The starting design is an 82-residue minibinder directed against mouse interleukin-17A.

Target: AAIIPQSSACPNTEAKDFLQNVKVNLKVFNSLGAKVSSRRPSDYLNRSTSPWTLHRNEDPDRYPSVIWEAQCRHQRCVNAEGKLDHHMNSVLIQQEILVLKREPESCPFTFRVEKMLVGVGCTCVASIVRQAA

Starting design: NKKKRIELSEEQLEWVSEIFLQPVAKKLGLDLDTAEIYEIGPNSVTYRIDGKYIRIELREDNRLVAYRRDEDGSKEKPVSFN

Co-folded model of the target and the binder:
């Protein structure tokens, strides 16, 4: 070919290599609420009157790469007999966290800062009439 | 002036900058264990590391970019990963 622009391949380093080896200051890390994946499971997700399940959200181009998200098991709370209480609503508690996302197709190596809402559990609230307007 | 720039507290800015400093230091062959914060601006953190100055900036489009000072400290050059 007559004149073809020279192109260079991006470094072969995958985002997973960097993102899995990140060292963080635990003091700063805790203030951002990023302990979503490192703790022993709590019994509260099953014993709560607003029980929830945890779901793995994995993204190799994100730091943190694994986030465990809560979803409420029911729209209503449960009473001591394990029955739904139609006077109480189970509502998702969300927390805003910061994540770093690797830019796709970036040469140079580039990260973008994003905020992400993550469910962290559910709480039981009194609702006399309806769930939402 | 309802821009899309993410608002970060000083602590949050330090957190994202510390994370991004790691690949920057690796690219430049600098020892992360010597890094210390020299200056914190509204959207940037400057580190002193191995006797050099590296500034990590959160840009208007929420990208993190790094600059290094030249040997006499008079100018900054972007750090490229290519």
């Amino acid at each position: 070919a007559a004149i073809i622009p020279q192109s260079s391949a991006c470094p072969n380093t995958e985002a997973k290599d960097f993102l899995q080896n990140v060292k963080v200051n635990l003091k700063v890390f805790n203030s951002l609420g990023a302990k979503v994946s490192s703790r022993r499971p709590s019994d509260y997700l099953n014993r709560s009157t607003s029980p929830w399940t945890l779901h793995r959200n994995e993204d190799p181009d994100r730091y943190p790469s694994v986030i465990w998200e809560a979803q409420c098991r029911h729209q209503r709370c449960v009473n001591a007999e394990g029955k739904l209480d139609h006077h109480m609503n189970s509502v998702l508690i969300q927390q805003e966290i910061l994540v770093l996302k690797r830019e796709p197709e970036s040469c140079p190596f580039t990260f973008r800062v994003e905020k992400m809402l993550v469910g962290v559990g559910c709480t039981c609230v009194a609702s006399i009439v309806r769930q939402a307007a | 002036n309802k821009k899309k720039r993410i608002e970060l507290s000083e602590e949050q800015l330090e957190w994202v900058s510390e994370i991004f400093l790691q690949p920057v230091a690796k690219k430049l062959g600098l020892d992360l264990d010597t890094a210390e914060i020299y200056e914190i601006g509204p959207n940037s953190v400057t580190y002193r590391i191995d006797g050099k100055y590296i500034r990590i900036e959160l840009r208007e489009d929420n990208r993190l970019v790094a600059y290094r000072r030249d040997e006499d400290g008079s100018k900054e050059k972007p750090v490229s990963f290519n």

The binder's first helix lays Trp15, Val16, Ile19 and Phe20 across a hydrophobic target surface that includes Leu98, Leu100 and Phe111. In its fourth strand, Asn62 and Leu64 form backbone hydrogen bonds with target Val113 and Phe111. All structures and binding effects here are computed estimates, not measurements. Each variant is built on the template, the best design so far, and substitutions always refer to the binder.

## Variant 1

The substitutions are p.Glu18Asn/p.Gln22Ser/p.Arg63Ala/p.Ser80Leu. Originally, Glu18 grazes target Asn25, Gln22 hydrogen-bonds to the backbone of target Lys23, Arg63 lies against target Thr110 near Arg112, and Ser80 has no lasting contact.

The predicted effect is stronger binding, and this becomes the template. Leu80 meets target Pro108, and binder Asp61 gains a salt bridge to target Arg112, although Ser22 loses the hydrogen bond. Added hydrophobic contact and reduced charge repulsion may both contribute.

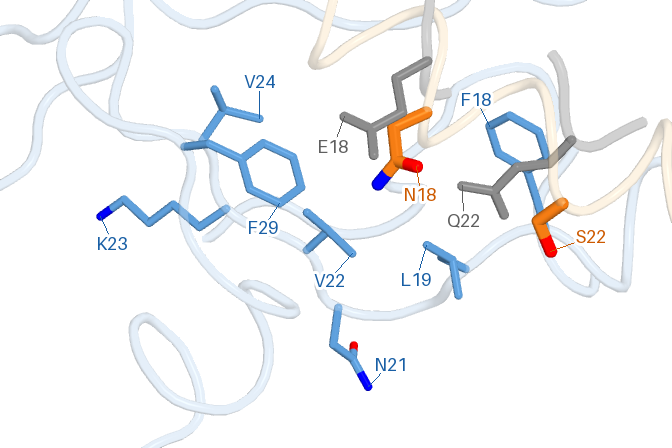
Substitutions p.Gln22Ser/p.Glu18Asn, with old side chains gray, new ones orange, and target residues, including Lys23 and Phe29, blue. Here and below, any dashes link polar atoms that lie close in one sampled model; the discussion ignores those that don't recur across predictions.

## Variant 2

In p.Lys3Val/p.Leu8Val/p.Phe20Leu/p.Ala63Arg, the outgoing residues lie respectively near target Arg112, on Leu98, on Phe111 and lightly against Thr110.

This variant is expected to bind on par with the template, which stays. Leu20 reaches target Phe18 and Leu100 as well as Phe111, but Val8 withdraws from target Leu98 and Arg63 again approaches target Arg112. Gains and losses may cancel.

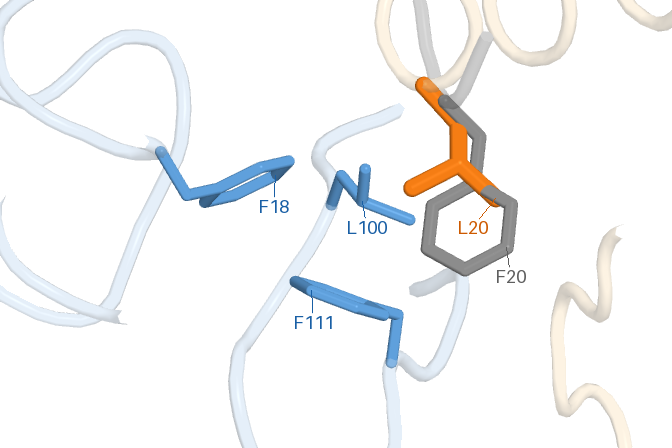
Substitution p.Phe20Leu beside target Phe18, Leu100 and Phe111.

## Variant 3

The pair p.Lys26Tyr/p.Asn62Val replaces a lysine salt-bridged to target Asp17 and an asparagine paired with the backbone of target Val113.

By the model's reckoning, this is a far weaker binder, and it is discarded. No reliable pose emerges, so contacts cannot explain the loss. Branched valine might disturb the local backbone, but neither substitution is tested alone.

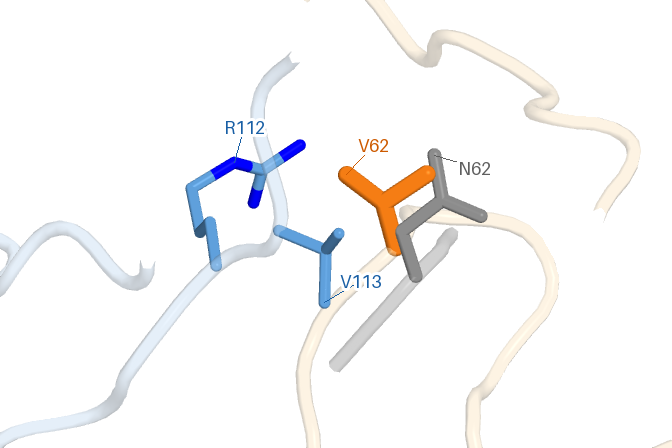
Substitution p.Asn62Val with target Arg112 and Val113.

## Variant 4

Before p.Lys27Arg/p.Ala63Met, Lys27 forms a salt bridge with target Glu14, and Ala63 skims target Thr110, Phe111 and Arg112.

The pair makes for a worse predicted binder and is dropped. Met63 packs more extensively, but Arg27 loses the salt bridge, and the one between binder Asp61 and target Arg112 also disappears. The extra packing apparently fails to compensate.

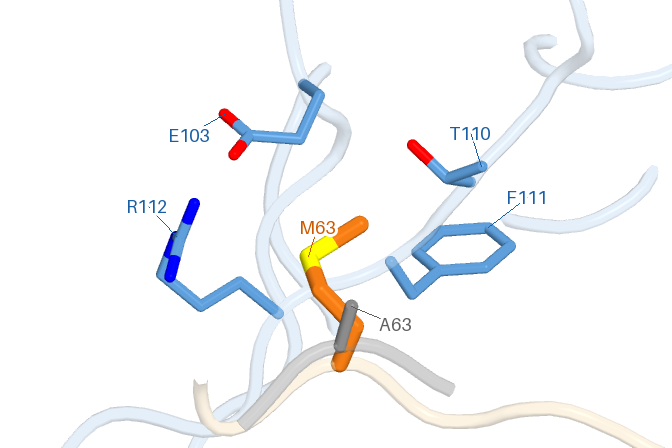
Substitution p.Ala63Met among target Glu103, Thr110, Phe111 and Arg112.

## Variant 5

In p.Phe20Lys/p.Ser22Val, the original phenylalanine rests on target Phe111, while the serine has no consistent partner.

Swapped into the template, the pair is expected to impair binding severely, and it is rejected. The binder cannot be placed with confidence. A plausible cause is the cost of burying charged lysine against a hydrophobic surface.

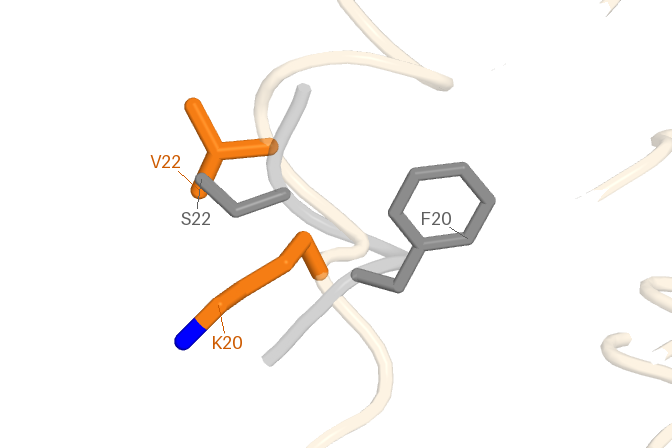
Substitutions p.Ser22Val/p.Phe20Lys, with the old binder overlaid on the new pose and no target residue near enough to draw.

## Variant 6

The pair p.Pro23Met/p.Lys26Glu alters helix residues that touch target Phe18 and Asp17, respectively.

The prediction: a slightly better binder, which becomes the template. Met23 spreads over target Phe18, Leu19, Val22 and Phe111, and Glu26 hydrogen-bonds to target Asn21. Flexible methionine probably fills this hydrophobic patch better than proline, though the two contributions cannot be separated.

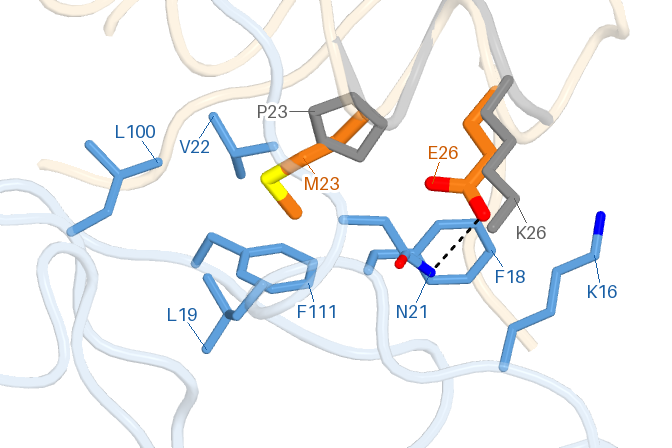
Substitutions p.Pro23Met/p.Lys26Glu near target Phe18, Leu19, Asn21 and Phe111, with the old binder overlaid on the new pose.

## Variant 7

In p.Gln12Glu/p.Asn18Glu/p.Glu26Lys/p.Leu80Ser, the outgoing residues contact target Leu98, Val28, Asn21 and Pro108, respectively.

The computed effect is weaker binding, so the template stands. Glu12 still touches target Leu98 and Glu18 bonds to the backbone of target Asn25, but Lys26 loses the hydrogen bond and Ser80 scarcely reaches target Pro108. These losses may outweigh the new bond.

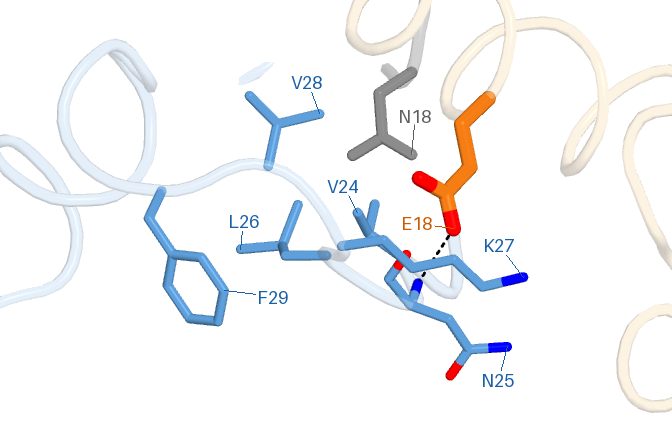
Substitution p.Asn18Glu near target Asn25, Val28 and Phe29.

## Variant 8

Of the residues changed by p.Lys3Ile/p.Leu32Ile/p.Ile56Val, only Leu32 steadily engages the target, touching its Lys23 and Asn25 and making a backbone hydrogen bond to the latter.

This variant is predicted to bind more weakly and is set aside. The pose shifts, and Ile32 keeps only target Lys23. Branching near the backbone may reshape the loop, or the smaller Val56 may alter the binder's internal packing.

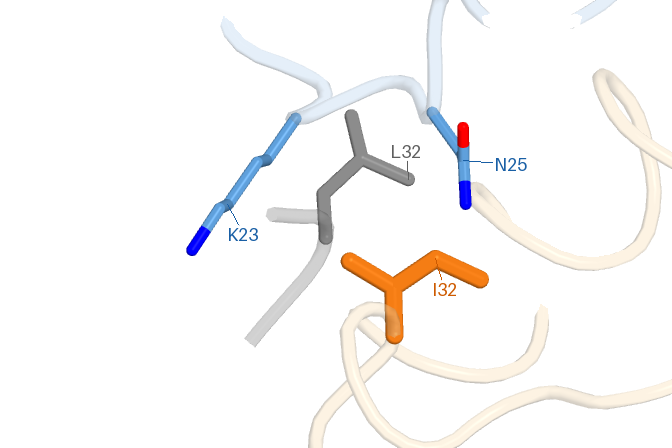
Substitution p.Leu32Ile beside target Lys23 and Asn25.

## Variant 9

The pair p.Asn18Met/p.Phe20Leu replaces side chains resting on target Val28 and Phe111.

By the model's reckoning, it binds about as well as the template, which is retained. Met18 covers target Asn25, Val28 and Phe29, while binder Glu26 loses its hydrogen bond. Leu20 keeps target Phe111, again suggesting that this position needs hydrophobicity more than an aromatic ring.

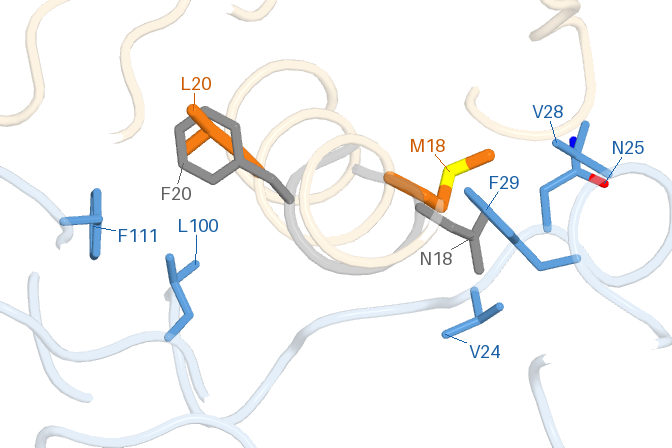
Substitutions p.Asn18Met/p.Phe20Leu with target Asn25, Val28, Phe29 and Phe111.

## Variant 10

Before p.Lys27Ile/p.Ala63Asp, Lys27 leans on target Phe18 and Ala63 brushes target Thr110 through Arg112.

The pair makes for a worse binder in the model and is not kept. Ile27 preserves its contact, but Asp63 brings negative charge close to target Glu103, making repulsion a likely contributor.

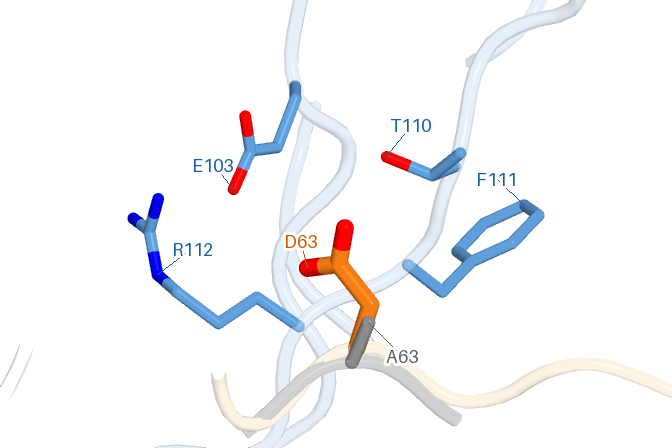
Substitution p.Ala63Asp near target Glu103, Thr110 and Arg112.

## Variant 11

Next comes p.Lys2Pro/p.Ile6Leu/p.Trp15Tyr/p.Lys27Pro. Lys2 has no regular partner, Ile6 touches target Val113 and Lys115, Trp15 target Phe29 and Leu98, and Lys27 target Phe18.

Swapped into the template, the set leaves predicted binding about the same and is not adopted. Leu6 and Pro27 keep those partners, while Tyr15 moves to target Asn30 and Ala34. The helix contacts seem able to rearrange at little net cost.

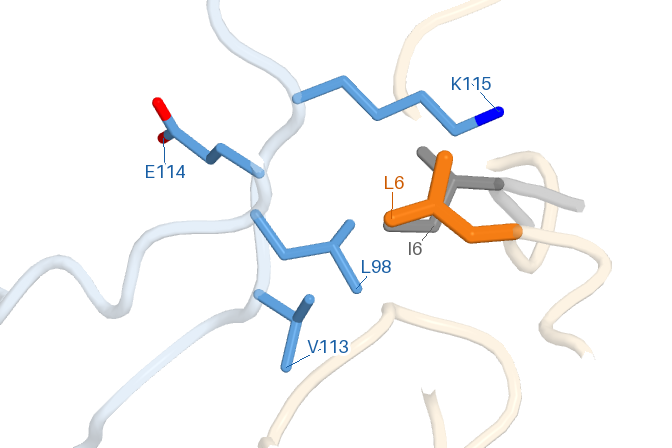
Substitution p.Ile6Leu with target Val113, Glu114 and Lys115.

## Variant 12

In p.Trp15Tyr/p.Pro42Lys/p.Asp72Gly, the tryptophan lies against target Phe29 and Leu98, whereas the two loop residues make no stable target contact.

The prediction: a slightly better binder, carried forward as the template. Tyr15 keeps both partners, so a smaller aromatic ring appears sufficient. Lys42 and Gly72 remain off the interface, and the contacts do not explain the gain.

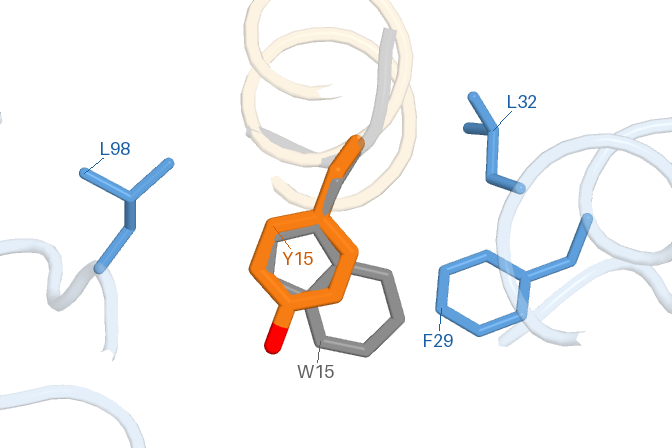
Substitution p.Trp15Tyr beside target Phe29, Leu32 and Leu98.

## Variant 13

The pair p.Lys4Arg/p.Arg59Lys exchanges basic residues that have no persistent target contact.

Binding is predicted to be neither stronger nor weaker, and the template stays. Neither new side chain engages the target, and both preserve charge, which probably accounts for the similarity.

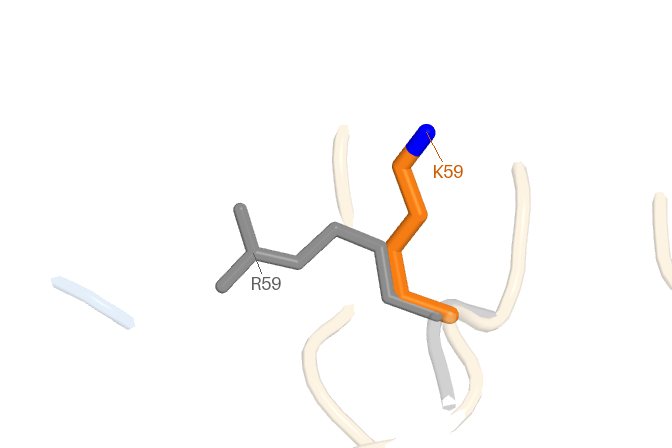
Substitution p.Arg59Lys, with no target residue near enough to draw.

## Variant 14

Before p.Ile6Leu/p.Lys27Arg/p.Lys75Glu, Ile6 lies along target Val113, Glu114 and Lys115, Lys27 touches target Phe18, and Lys75 is off the interface.

This variant is expected to match the template, which remains in place. Leu6 and Arg27 keep the same partners, as suits conservative substitutions, and Glu75 finds none. Tolerance of Arg27 hints that Met63 was the liability in variant 4, although the templates differ.

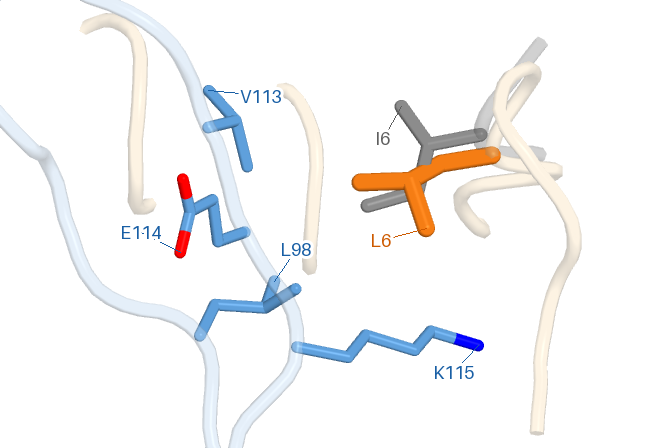
Substitution p.Ile6Leu near target Leu98, Val113 and Lys115.

## Variant 15

The pair p.Ile6Leu/p.Arg59Lys changes the same isoleucine on target Val113 through Lys115, plus an arginine outside the interface.

By the model's reckoning, it is as good a binder as the template and does not replace it. Leu6 holds target Val113 and Lys115, and Lys59 stays unengaged. Either aliphatic side chain seems to suit position 6.

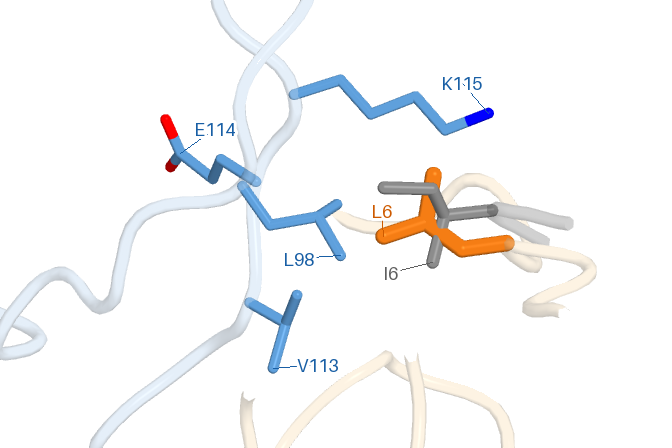
Substitution p.Ile6Leu alongside target Val113, Glu114 and Lys115.

## The final design

The best design is variant 12, carrying p.Trp15Tyr/p.Glu18Asn/p.Gln22Ser/p.Pro23Met/p.Lys26Glu/p.Pro42Lys/p.Arg63Ala/p.Asp72Gly/p.Ser80Leu. It is predicted to bind far better than the starting design, with moderate confidence in the modelled interface.

Final design: NKKKRIELSEEQLEYVSNIFLSMVAEKLGLDLDTAEIYEIGKNSVTYRIDGKYIRIELREDNALVAYRRDEGGSKEKPVLFN

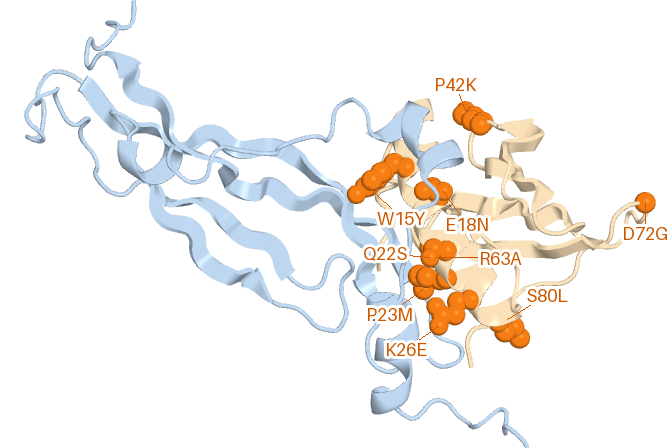
The final complex, with the target pale blue, the binder pale orange and side chains that differ from the start as orange spheres.

The predictions favor a hydrophobic helix face: an aromatic residue at binder position 15 against target Phe29 and Leu98, Val16 and Ile19 over target Leu100, phenylalanine or leucine at 20 against target Phe111, and methionine at 23 beside target Phe18. Binder Asn62, Leu64 and Phe81 add backbone pairing with target Val113, Phe111 and Phe109.

At the edges, the favored design has Glu26 bonded to target Asn21, Leu32 on target Asn25, Leu80 on target Pro108, and a small Ala63, though arginine there is tolerated in one combination. The predictions argue against lysine at 20, isoleucine at 32, valine at 62, and aspartate or methionine at 63, with the caution that each appears only alongside other substitutions.